# Antibody substitutions against a Parasutterella helix-turn-helix transcriptional regulator

Target, a helix-turn-helix transcriptional regulator from Parasutterella (possibly a single domain): MSELNNDTTNIGAGKAAPICGVEGYLTKGSLCAFLGGKEKPLGKSTINDWMKERGFPRPIRLSQTLKLWRVSEVVQWVEAQASANDDYLEEAK

Starting antibody Fv, with heavy (HC) and light (LC) chains each numbered sequentially: VH: EVQLVQSGAEVKKPGESLKISCKGSGYSFTSHSIGWVRQMPGKGLEWMGIIYPDDSDTRYSPSFQGQVTISADKSISTAYLQWSSLKASDTAMYYCARDMGIANTYYFWGQGTLVTVSS VL: DIQMTQSPSSLSASVGDRVTITCRASQSDNIYVNWYQQKPGKAPKLLIYANAYRASGVPSRFSGSGSGTDFTLTISSLQPEDFATYYCQQEWDTPVTFGQGTKVEVK

Predicted complex (target, then binder):
Amino acid sequence: MSELNNDTTNIGAGKAAPICGVEGYLTKGSLCAFLGGKEKPLGKSTINDWMKERGFPRPIRLSQTLKLWRVSEVVQWVEAQASANDDYLEEAK
Amino acid sequence: EVQLVQSGAEVKKPGESLKISCKGSGYSFTSHSIGWVRQMPGKGLEWMGIIYPDDSDTRYSPSFQGQVTISADKSISTAYLQWSSLKASDTAMYYCARDMGIANTYYFWGQGTLVTVSS
Amino acid sequence: DIQMTQSPSSLSASVGDRVTITCRASQSDNIYVNWYQQKPGKAPKLLIYANAYRASGVPSRFSGSGSGTDFTLTISSLQPEDFATYYCQQEWDTPVTFGQGTKVEVK
């Protein structure tokens, strides 16, 4: 998927959400690069830990061998973590 | 609330050393990277480099490699930018910024440190 | 390195105008672009991240779009507080690079 545009929603709320138009998708590898940067990608085991322990979005299966994360779900989760840090560092304990 | 508080303005002469600071609070300091951005008077934004405080991994823009040192002391949640020998051309505003959890996406910014280098 | 070329470098506009600023990347990799607003004497403020997502508290009149090498920031109806300088920034690769800026001035 080469296009990520026009995903504008959640006016006034400050949270990212899917809107009409093209949804972006990330493989696990490109997800790790998206979060940590191309030269220092986030560890794949960190993604696994986050899915298990911190409510990180689970991938969708497009085929038996292809799993993708929706960009809109990833950014929504990231923004929610920033808001949670304002009030409490960890609520899941 | 996440905050980045930078050290105060500096007036220096060419050849002097300088180390400016950026103290982070309201978050786990080692969970995010800190980038440094220069803005020369009347000019645009220039990315200087980034540090990952957890392991002190540091990357520089080619334009700044060898010109400055970026470092951090995670025990006091502080990142640093330093020069061993300032030049008049180092006169600029310097910002630190923290990512939002997406690579190189700077949602949180320090207030800036004005560095003036003149004879 | 990915170079970001903004246009125009400056523009004059009136309150209520639709303003469009473009940014072109020198490479067509799967890059993501952020947009920042900066007012004199202030730190930059993130407006749009990952091409199209508004940062918390950013008014809905700001929108971002684009893919490939061409990216656009649009202000649907310019307000008095929107006179500022705007920067695009690619977030995908190192070194991180900004466009040269677009100054939006009172007509």
């Amino acid at each position: 998927m080469s296009e990520l545009n026009n995903d504008t929603t959640n006016i006034g709320a400050g949270k990212a959400a899917p809107i009409c138009g093209v949804e972006g998708y990330l493989t696990k590898g490109s997800l790790c690069a998206f979060l940590g940067g191309k030269e220092k990608p986030l560890g794949k085991s960190t993604i696994n830990d986050w899915m298990k322990e911190r409510g990180f979005p689970r991938p969708i299966r497009l085929s038996q061998t292809l799993k993708l994360w929706r960009v809109s779900e990833v950014v929504q989760w990231v923004e929610a973590q920033a808001s949670a840090n304002d009030d409490y560092l960890e609520e899941a304990k | 609330e996440v905050q980045l508080v930078q050290s105060g303005a500096e007036v220096k002469k060419p050849g002097e050393s300088l180390k400016i600071s950026c103290k982070g609070s309201g978050y786990s300091f080692t969970s995010h990277s800190i980038g440094w951005v220069r803005q020369m008077p009347g000019k645009g934004l220039e990315w200087m480099g980034i540090i990952y405080p957890d392991d002190s991994d540091t990357r520089y823009s080619p334009s700044f490699q060898g010109q400055v040192t970026i470092s951090a002391d995670k025990s006091i949640s502080t990142a640093y930018l330093q020069w061993s020998s300032l030049k008049a051309s180092d006169t600029a505003m310097y910002y630190c910024a923290r990512d939002m959890g997406i690579a190189n996406t700077y949602y949180f910014w320090g207030q800036g440190t004005l560095v003036t280098v003149s004879s | 390195d990915i170079q970001m070329t903004q246009s125009p470098s400056s523009l004059s506009a009136s309150v209520g105008d639709r303003v469009t600023i473009t940014c072109r990347a020198s490479q067509s990799d799967n890059i993501y672009v952020n947009w920042y607003q900066q007012k004199p004497g202030k730190a930059p403020k993130l407006l749009i991240y990952a091409n199209a997502y508004r940062a918390s508290g950013v008014p809905s009149r700001f929108s971002g779009s684009g893919s490939g090498t061409d990216f656009t920031l649009t202000i649907s109806s310019l307000q008095p507080e929107d006179f500022a300088t705007y920067y695009c920034q690619q977030e995908w690769d190192t070194p991180v690079t900004f466009g040269q800026g677009t100054k939006v001035e009172v007509k």

All structures and outcomes here are computed predictions, not experimental measurements.

## 1. HC G101D/LC D93E

The complex bearing HC G101D/LC D93E is likely looser than that of the parent, the best design so far. HC Gly101 only grazes target Leu35 and Val78, whereas aspartate presses against Val78, plausibly a poor setting for a charge. LC Glu93 behaves like the original aspartate, pairing with target Lys38 but lying near the like-charged Glu39. HC Arg59 also loses its salt bridge to target Glu39.

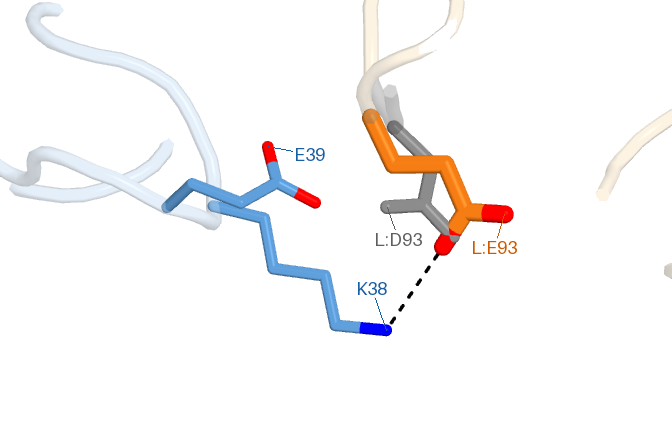
LC D93E beside target Lys38 and Glu39, with the parent overlaid on the new pose (old side chain gray, new orange, target blue). Throughout, dashed lines are the polar contacts of just the one model drawn; the text follows the consensus of the predictions, so the two can differ.

## 2. LC A50G/R54G

The model predicts that LC A50G/R54G weakens the interface. LC Ala50 rests against target Phe34, and glycine gives up that contact. LC position 54 only brushes target Glu79 with either residue. The lost packing is a plausible cause, although two glycines may also loosen CDR-L2.

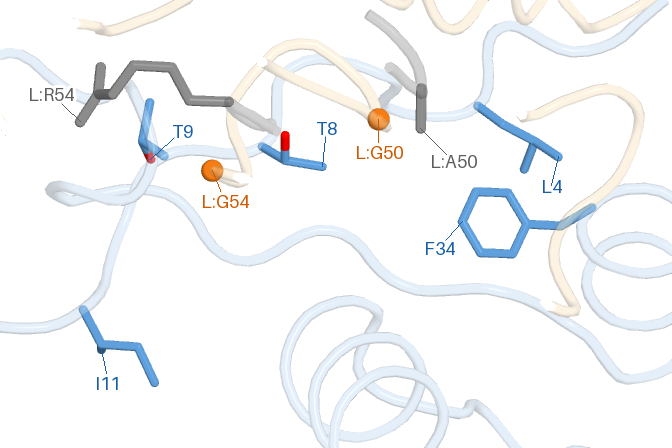
LC A50G/R54G, with target residues including Ile11 and Phe34.

## 3. LC Y53K

Modeled alone, LC Y53K appears to impair binding. The tyrosine covers target Val71, Ser72 and Val75 and hydrogen-bonds to the Ser72 backbone. Lysine retains only Val75 and adds a salt bridge to target Glu79, while LC Tyr32 picks up target Leu26. An ion pair seems a poor exchange for a broad ring on this largely nonpolar helical surface.

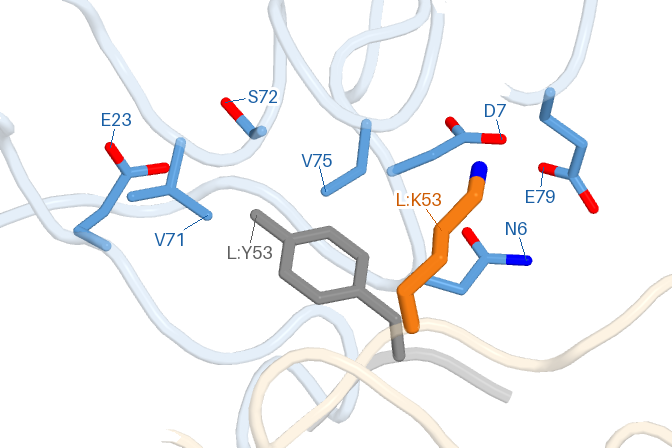
LC Y53K, with target residues including Val71, Ser72, Val75 and Glu79.

## 4. HC I102D/LC N51F/T94L

The complex bearing HC I102D/LC N51F/T94L is likely far looser than the parent's. No reliable binding mode emerges, so only the old contacts offer clues. HC Ile102 in CDR-H3 nestles among target Phe34, Val75 and Val78, LC Asn51 has no stable partner, and LC Thr94 hydrogen-bonds to target Glu39. A carboxylate in the hydrophobic patch is the leading suspect, though it is not tested alone.

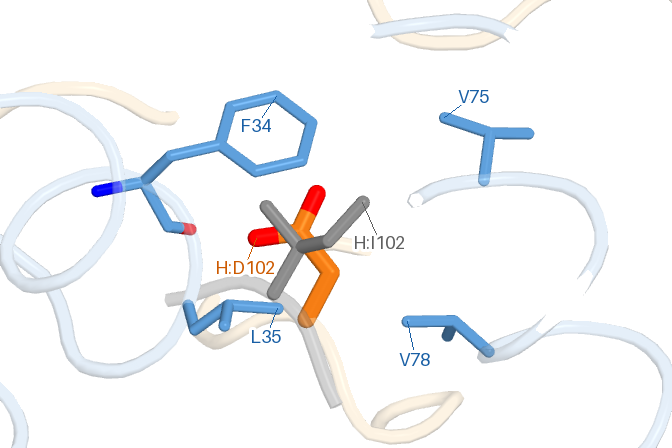
HC I102D, with target Phe34, Leu35, Val75 and Val78.

## 5. HC G101Y/LC W92I

According to the model, HC G101Y/LC W92I weakens the interface. Unlike glycine, HC Tyr101 reaches target Trp50, Val78 and Gln81 and hydrogen-bonds to target Arg54, but neighboring HC Ile102 loses target Val75. LC Ile92 trades tryptophan's packing against target Ala33 and Lys38 for a backbone hydrogen bond to Lys38. The new contacts apparently fail to repay those displaced.

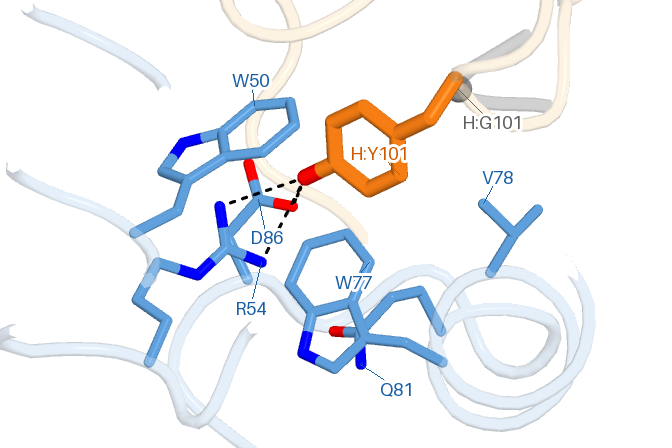
HC G101Y, with target residues including Trp50, Arg54, Val78 and Gln81.

## 6. LC A50T/A52S

In the modeled complex, LC A50T/A52S appears to enhance binding. LC Thr50 meets target Phe34 just as alanine does, and LC position 52 has no persistent contact before or after. The slightly larger threonine may fit the ring better, but the contacts do not establish a cause. This variant becomes the parent.

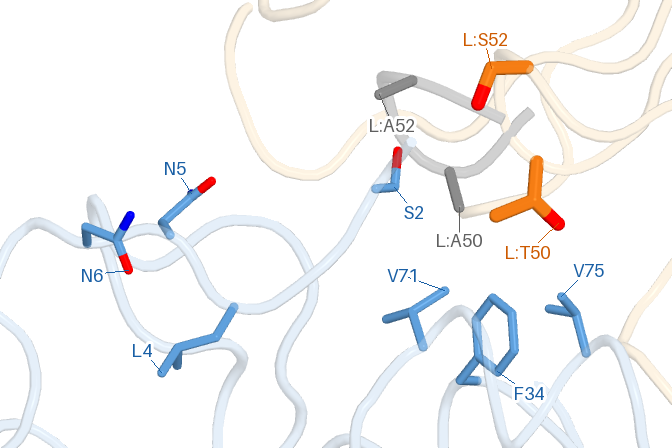
LC A50T/A52S, with target residues including Phe34, Val71 and Val75.

## 7. LC N30D/D93S

With LC N30D/D93S, the complex is likely about as tight as the parent's. LC position 30, previously free, now skims target Gly21. LC Ser93 replaces the salt bridge to target Lys38 with simple packing and removes a negative charge near target Glu39, effects that may cancel. At Glu39, LC Thr94 gains a backbone hydrogen bond and HC Arg59 loses its salt bridge. The parent is retained.

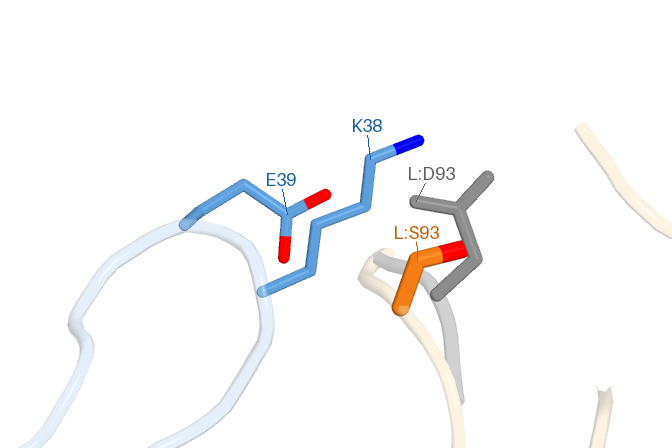
LC D93S beside target Lys38 and Glu39.

## 8. LC T94L

The model suggests that LC T94L leaves the interface about as strong as before. In this parent, threonine makes only glancing contact with target Glu39, whereas leucine lies against it. The substitution is not kept, but its neutrality points to the other changes as the trouble in variant 4.

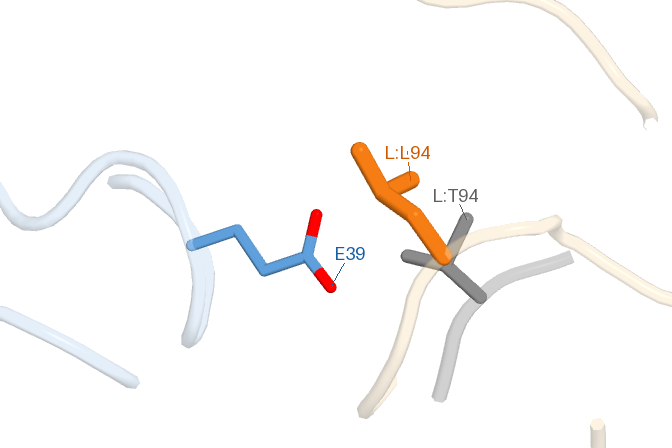
LC T94L beside target Glu39.

## 9. HC A103S/LC Y53R/T94V

When modeled, HC A103S/LC Y53R/T94V appears to impair binding severely. HC Ser103 preserves alanine's backbone hydrogen bonds to target Phe34 and Leu35 and adds a side-chain bond to the Phe34 backbone. LC Val94 leans on target Glu39, whose HC contacts rearrange. LC Arg53, like lysine earlier, abandons target Val71 and Ser72 and pairs with Glu79. LC Ser56 also loses target Glu79, and LC Trp92 loses target Ala33. Removing the tyrosine probably contributes, but may not explain the whole decline.

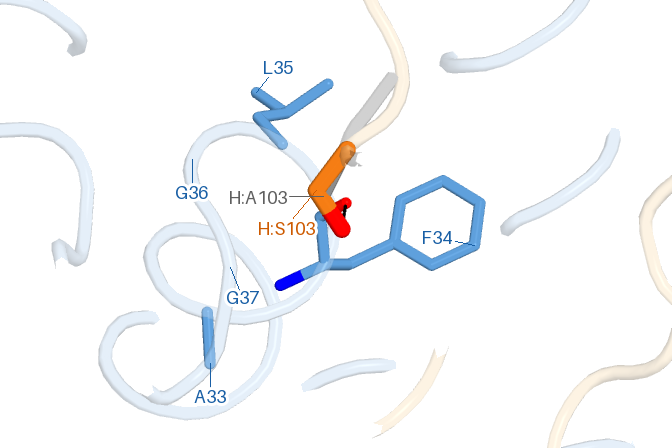
HC A103S, with the target segment from Ala33 to Gly37.

## 10. HC G26N/G101D

The complex bearing HC G26N/G101D is likely much looser than the parent's, and its geometry is too uncertain to interpret. HC Gly26 has no regular target contact, although replacing it could distort CDR-H1. Aspartate at HC 101 again accompanies a decline, suggesting that glycine better suits the space beside target Leu35 and Val78.

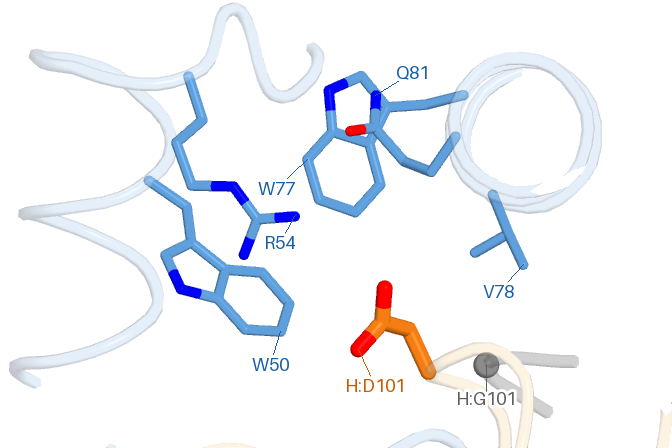
HC G101D, with target Trp50, Arg54, Trp77, Val78 and Gln81.

## 11. HC Y52L/F108W/LC Y53E

The model predicts that HC Y52L/F108W/LC Y53E greatly weakens the interface, and it finds no convincing placement for the antibody. In the parent, HC Tyr52 supports target Lys40, HC Phe108 grazes target Asp86, and LC Tyr53 covers target Val71, Ser72 and Val75. Glutamate should suit those valines poorly, but any of the substitutions could contribute.

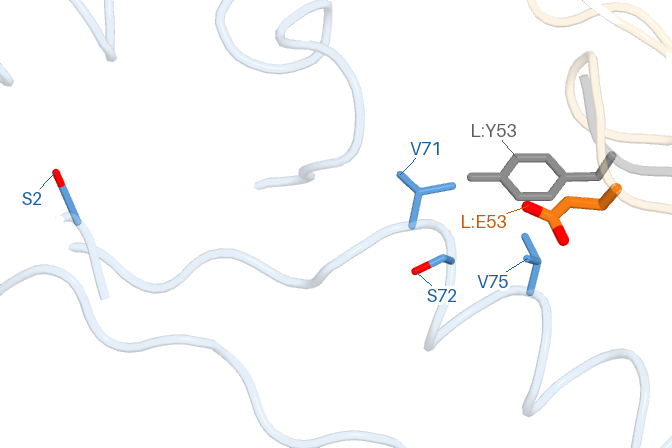
LC Y53E, with target Ser2, Val71, Ser72 and Val75.

## 12. HC R59H/LC W92Q

As modeled, HC R59H/LC W92Q appears to leave binding essentially unaffected. HC His59 exchanges the salt bridge to target Glu39 for packing and a hydrogen bond, and LC Thr94 also bonds to Glu39. LC Gln92 keeps target Lys38 but loses Ala33. This charged target loop seems to accept alternative polar partners. The parent stays unchanged.

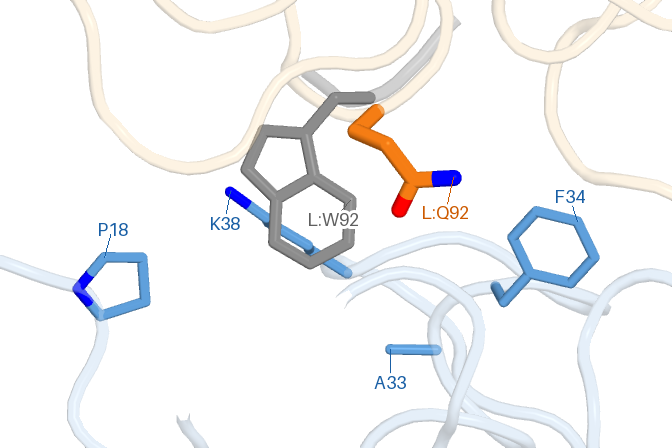
LC W92Q, with target Pro18, Ala33, Phe34 and Lys38.

## 13. HC H32Y

The complex bearing HC H32Y is likely tighter than the parent's. Histidine at this CDR-H1 position has no lasting contact, and tyrosine only just reaches target Gln81 and Ala82. More happens nearby as the antibody resettles. HC Arg98 hydrogen-bonds to the target Ala82 backbone, and HC Tyr107 packs and hydrogen-bonds with target Glu79, while HC Ala103 leaves target Gly36. The benefit is thus probably indirect, through better seating of CDR-H3. This variant becomes the parent.

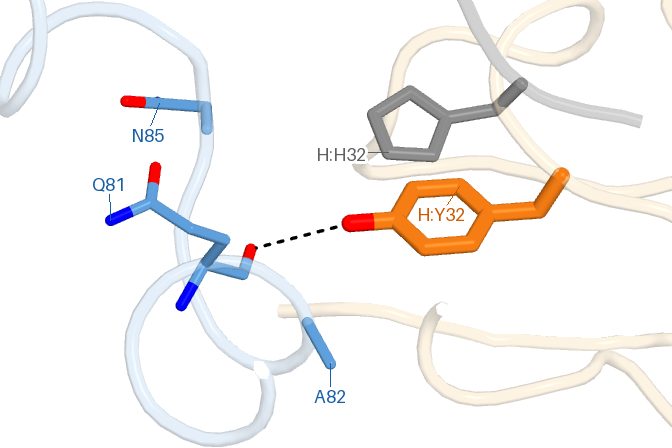
HC H32Y, with target Gln81, Ala82 and Asn85.

## 14. HC A103G/LC D93S/T94L

By the model's account, HC A103G/LC D93S/T94L strengthens the interface. HC Gly103 preserves the backbone bonds to target Phe34 and Leu35. LC Ser93 again trades a salt bridge for packing against target Lys38 and removes a charge near Glu39. LC Leu94 replaces threonine's side-chain bond to target Glu39 with packing and a backbone bond.

Elsewhere, LC Trp92 gains a backbone bond to target Lys38, and HC Phe108 meets target Ser83. HC Arg59 loses its salt bridge, and HC Asp57 and Met100 shed some packing. Both LC substitutions appeared in neutral variants, so the gain may reflect the glycine or the combination. All three are carried forward.

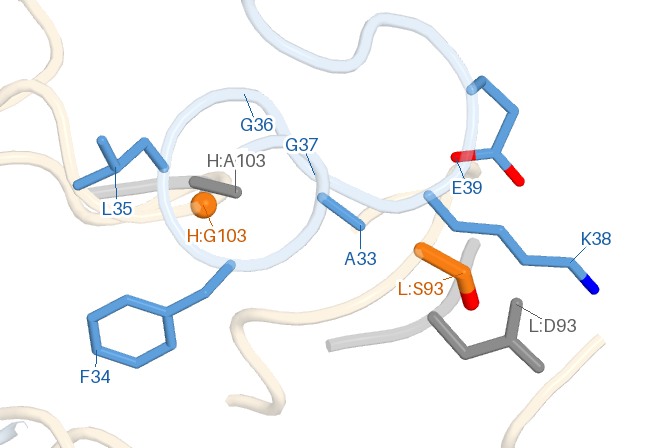
HC A103G and LC D93S, with the target segment from Ala33 to Glu39.

## 15. HC Y52M/LC T50W

In the modeled variant, HC Y52M/LC T50W appears to impair binding sharply, and no dependable complex is obtained. The parent sets HC Tyr52 against target Lys40 and LC Thr50 against target Phe34. Tryptophan may overfill a site suited to small side chains, while methionine removes the aromatic face that supports the lysine. The two effects cannot be separated.

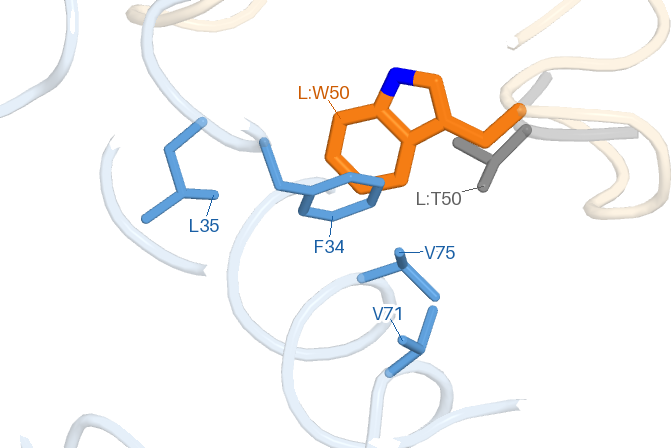
LC T50W overlaid on the parent's pose, with target Phe34, Leu35, Val71 and Val75.

## What the target wants from a binder

The best design is variant 14, which carries HC H32Y/A103G and LC A50T/A52S/D93S/T94L. It is predicted to bind far better than the starting antibody, through a confidently modeled interface.

Final sequence: VH: EVQLVQSGAEVKKPGESLKISCKGSGYSFTSYSIGWVRQMPGKGLEWMGIIYPDDSDTRYSPSFQGQVTISADKSISTAYLQWSSLKASDTAMYYCARDMGIGNTYYFWGQGTLVTVSS VL: DIQMTQSPSSLSASVGDRVTITCRASQSDNIYVNWYQQKPGKAPKLLIYTNSYRASGVPSRFSGSGSGTDFTLTISSLQPEDFATYYCQQEWSLPVTFGQGTKVEVK

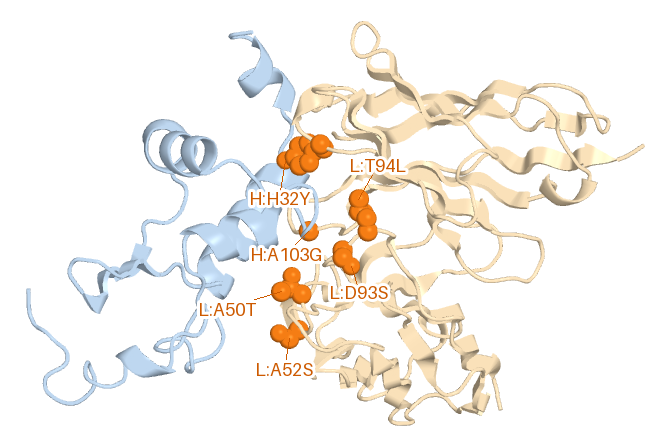
The final complex, with the target pale blue, the antibody pale orange and the substituted side chains as orange spheres.

The predictions favor nonpolar cover for target Phe34, Val71, Val75 and Val78. That means a branched hydrophobic residue at HC 102, tyrosine at LC 53, and a small side chain such as threonine at LC 50. Glycine suits HC 101 and HC 103, the latter bonding to the target backbone at Phe34 and Leu35.

Around target Glu79 and Ala82, the predictions favor tyrosine at HC 32, with HC Arg98, HC Tyr107 and LC Tyr49 supplying hydrogen bonds. Target Lys40 is held by HC Tyr52 and the carboxylates of HC Asp55 and Asp57. Target Lys38 and Glu39 are more permissive, accepting backbone bonds and packing from LC 92 to 94 in place of salt bridges.

The predictions disfavor charge at LC 53. On the weaker evidence of combined substitutions, they also disfavor aspartate at HC 101 or 102, tyrosine at HC 101, glycine or tryptophan at LC 50, and loss of the ring at HC 52.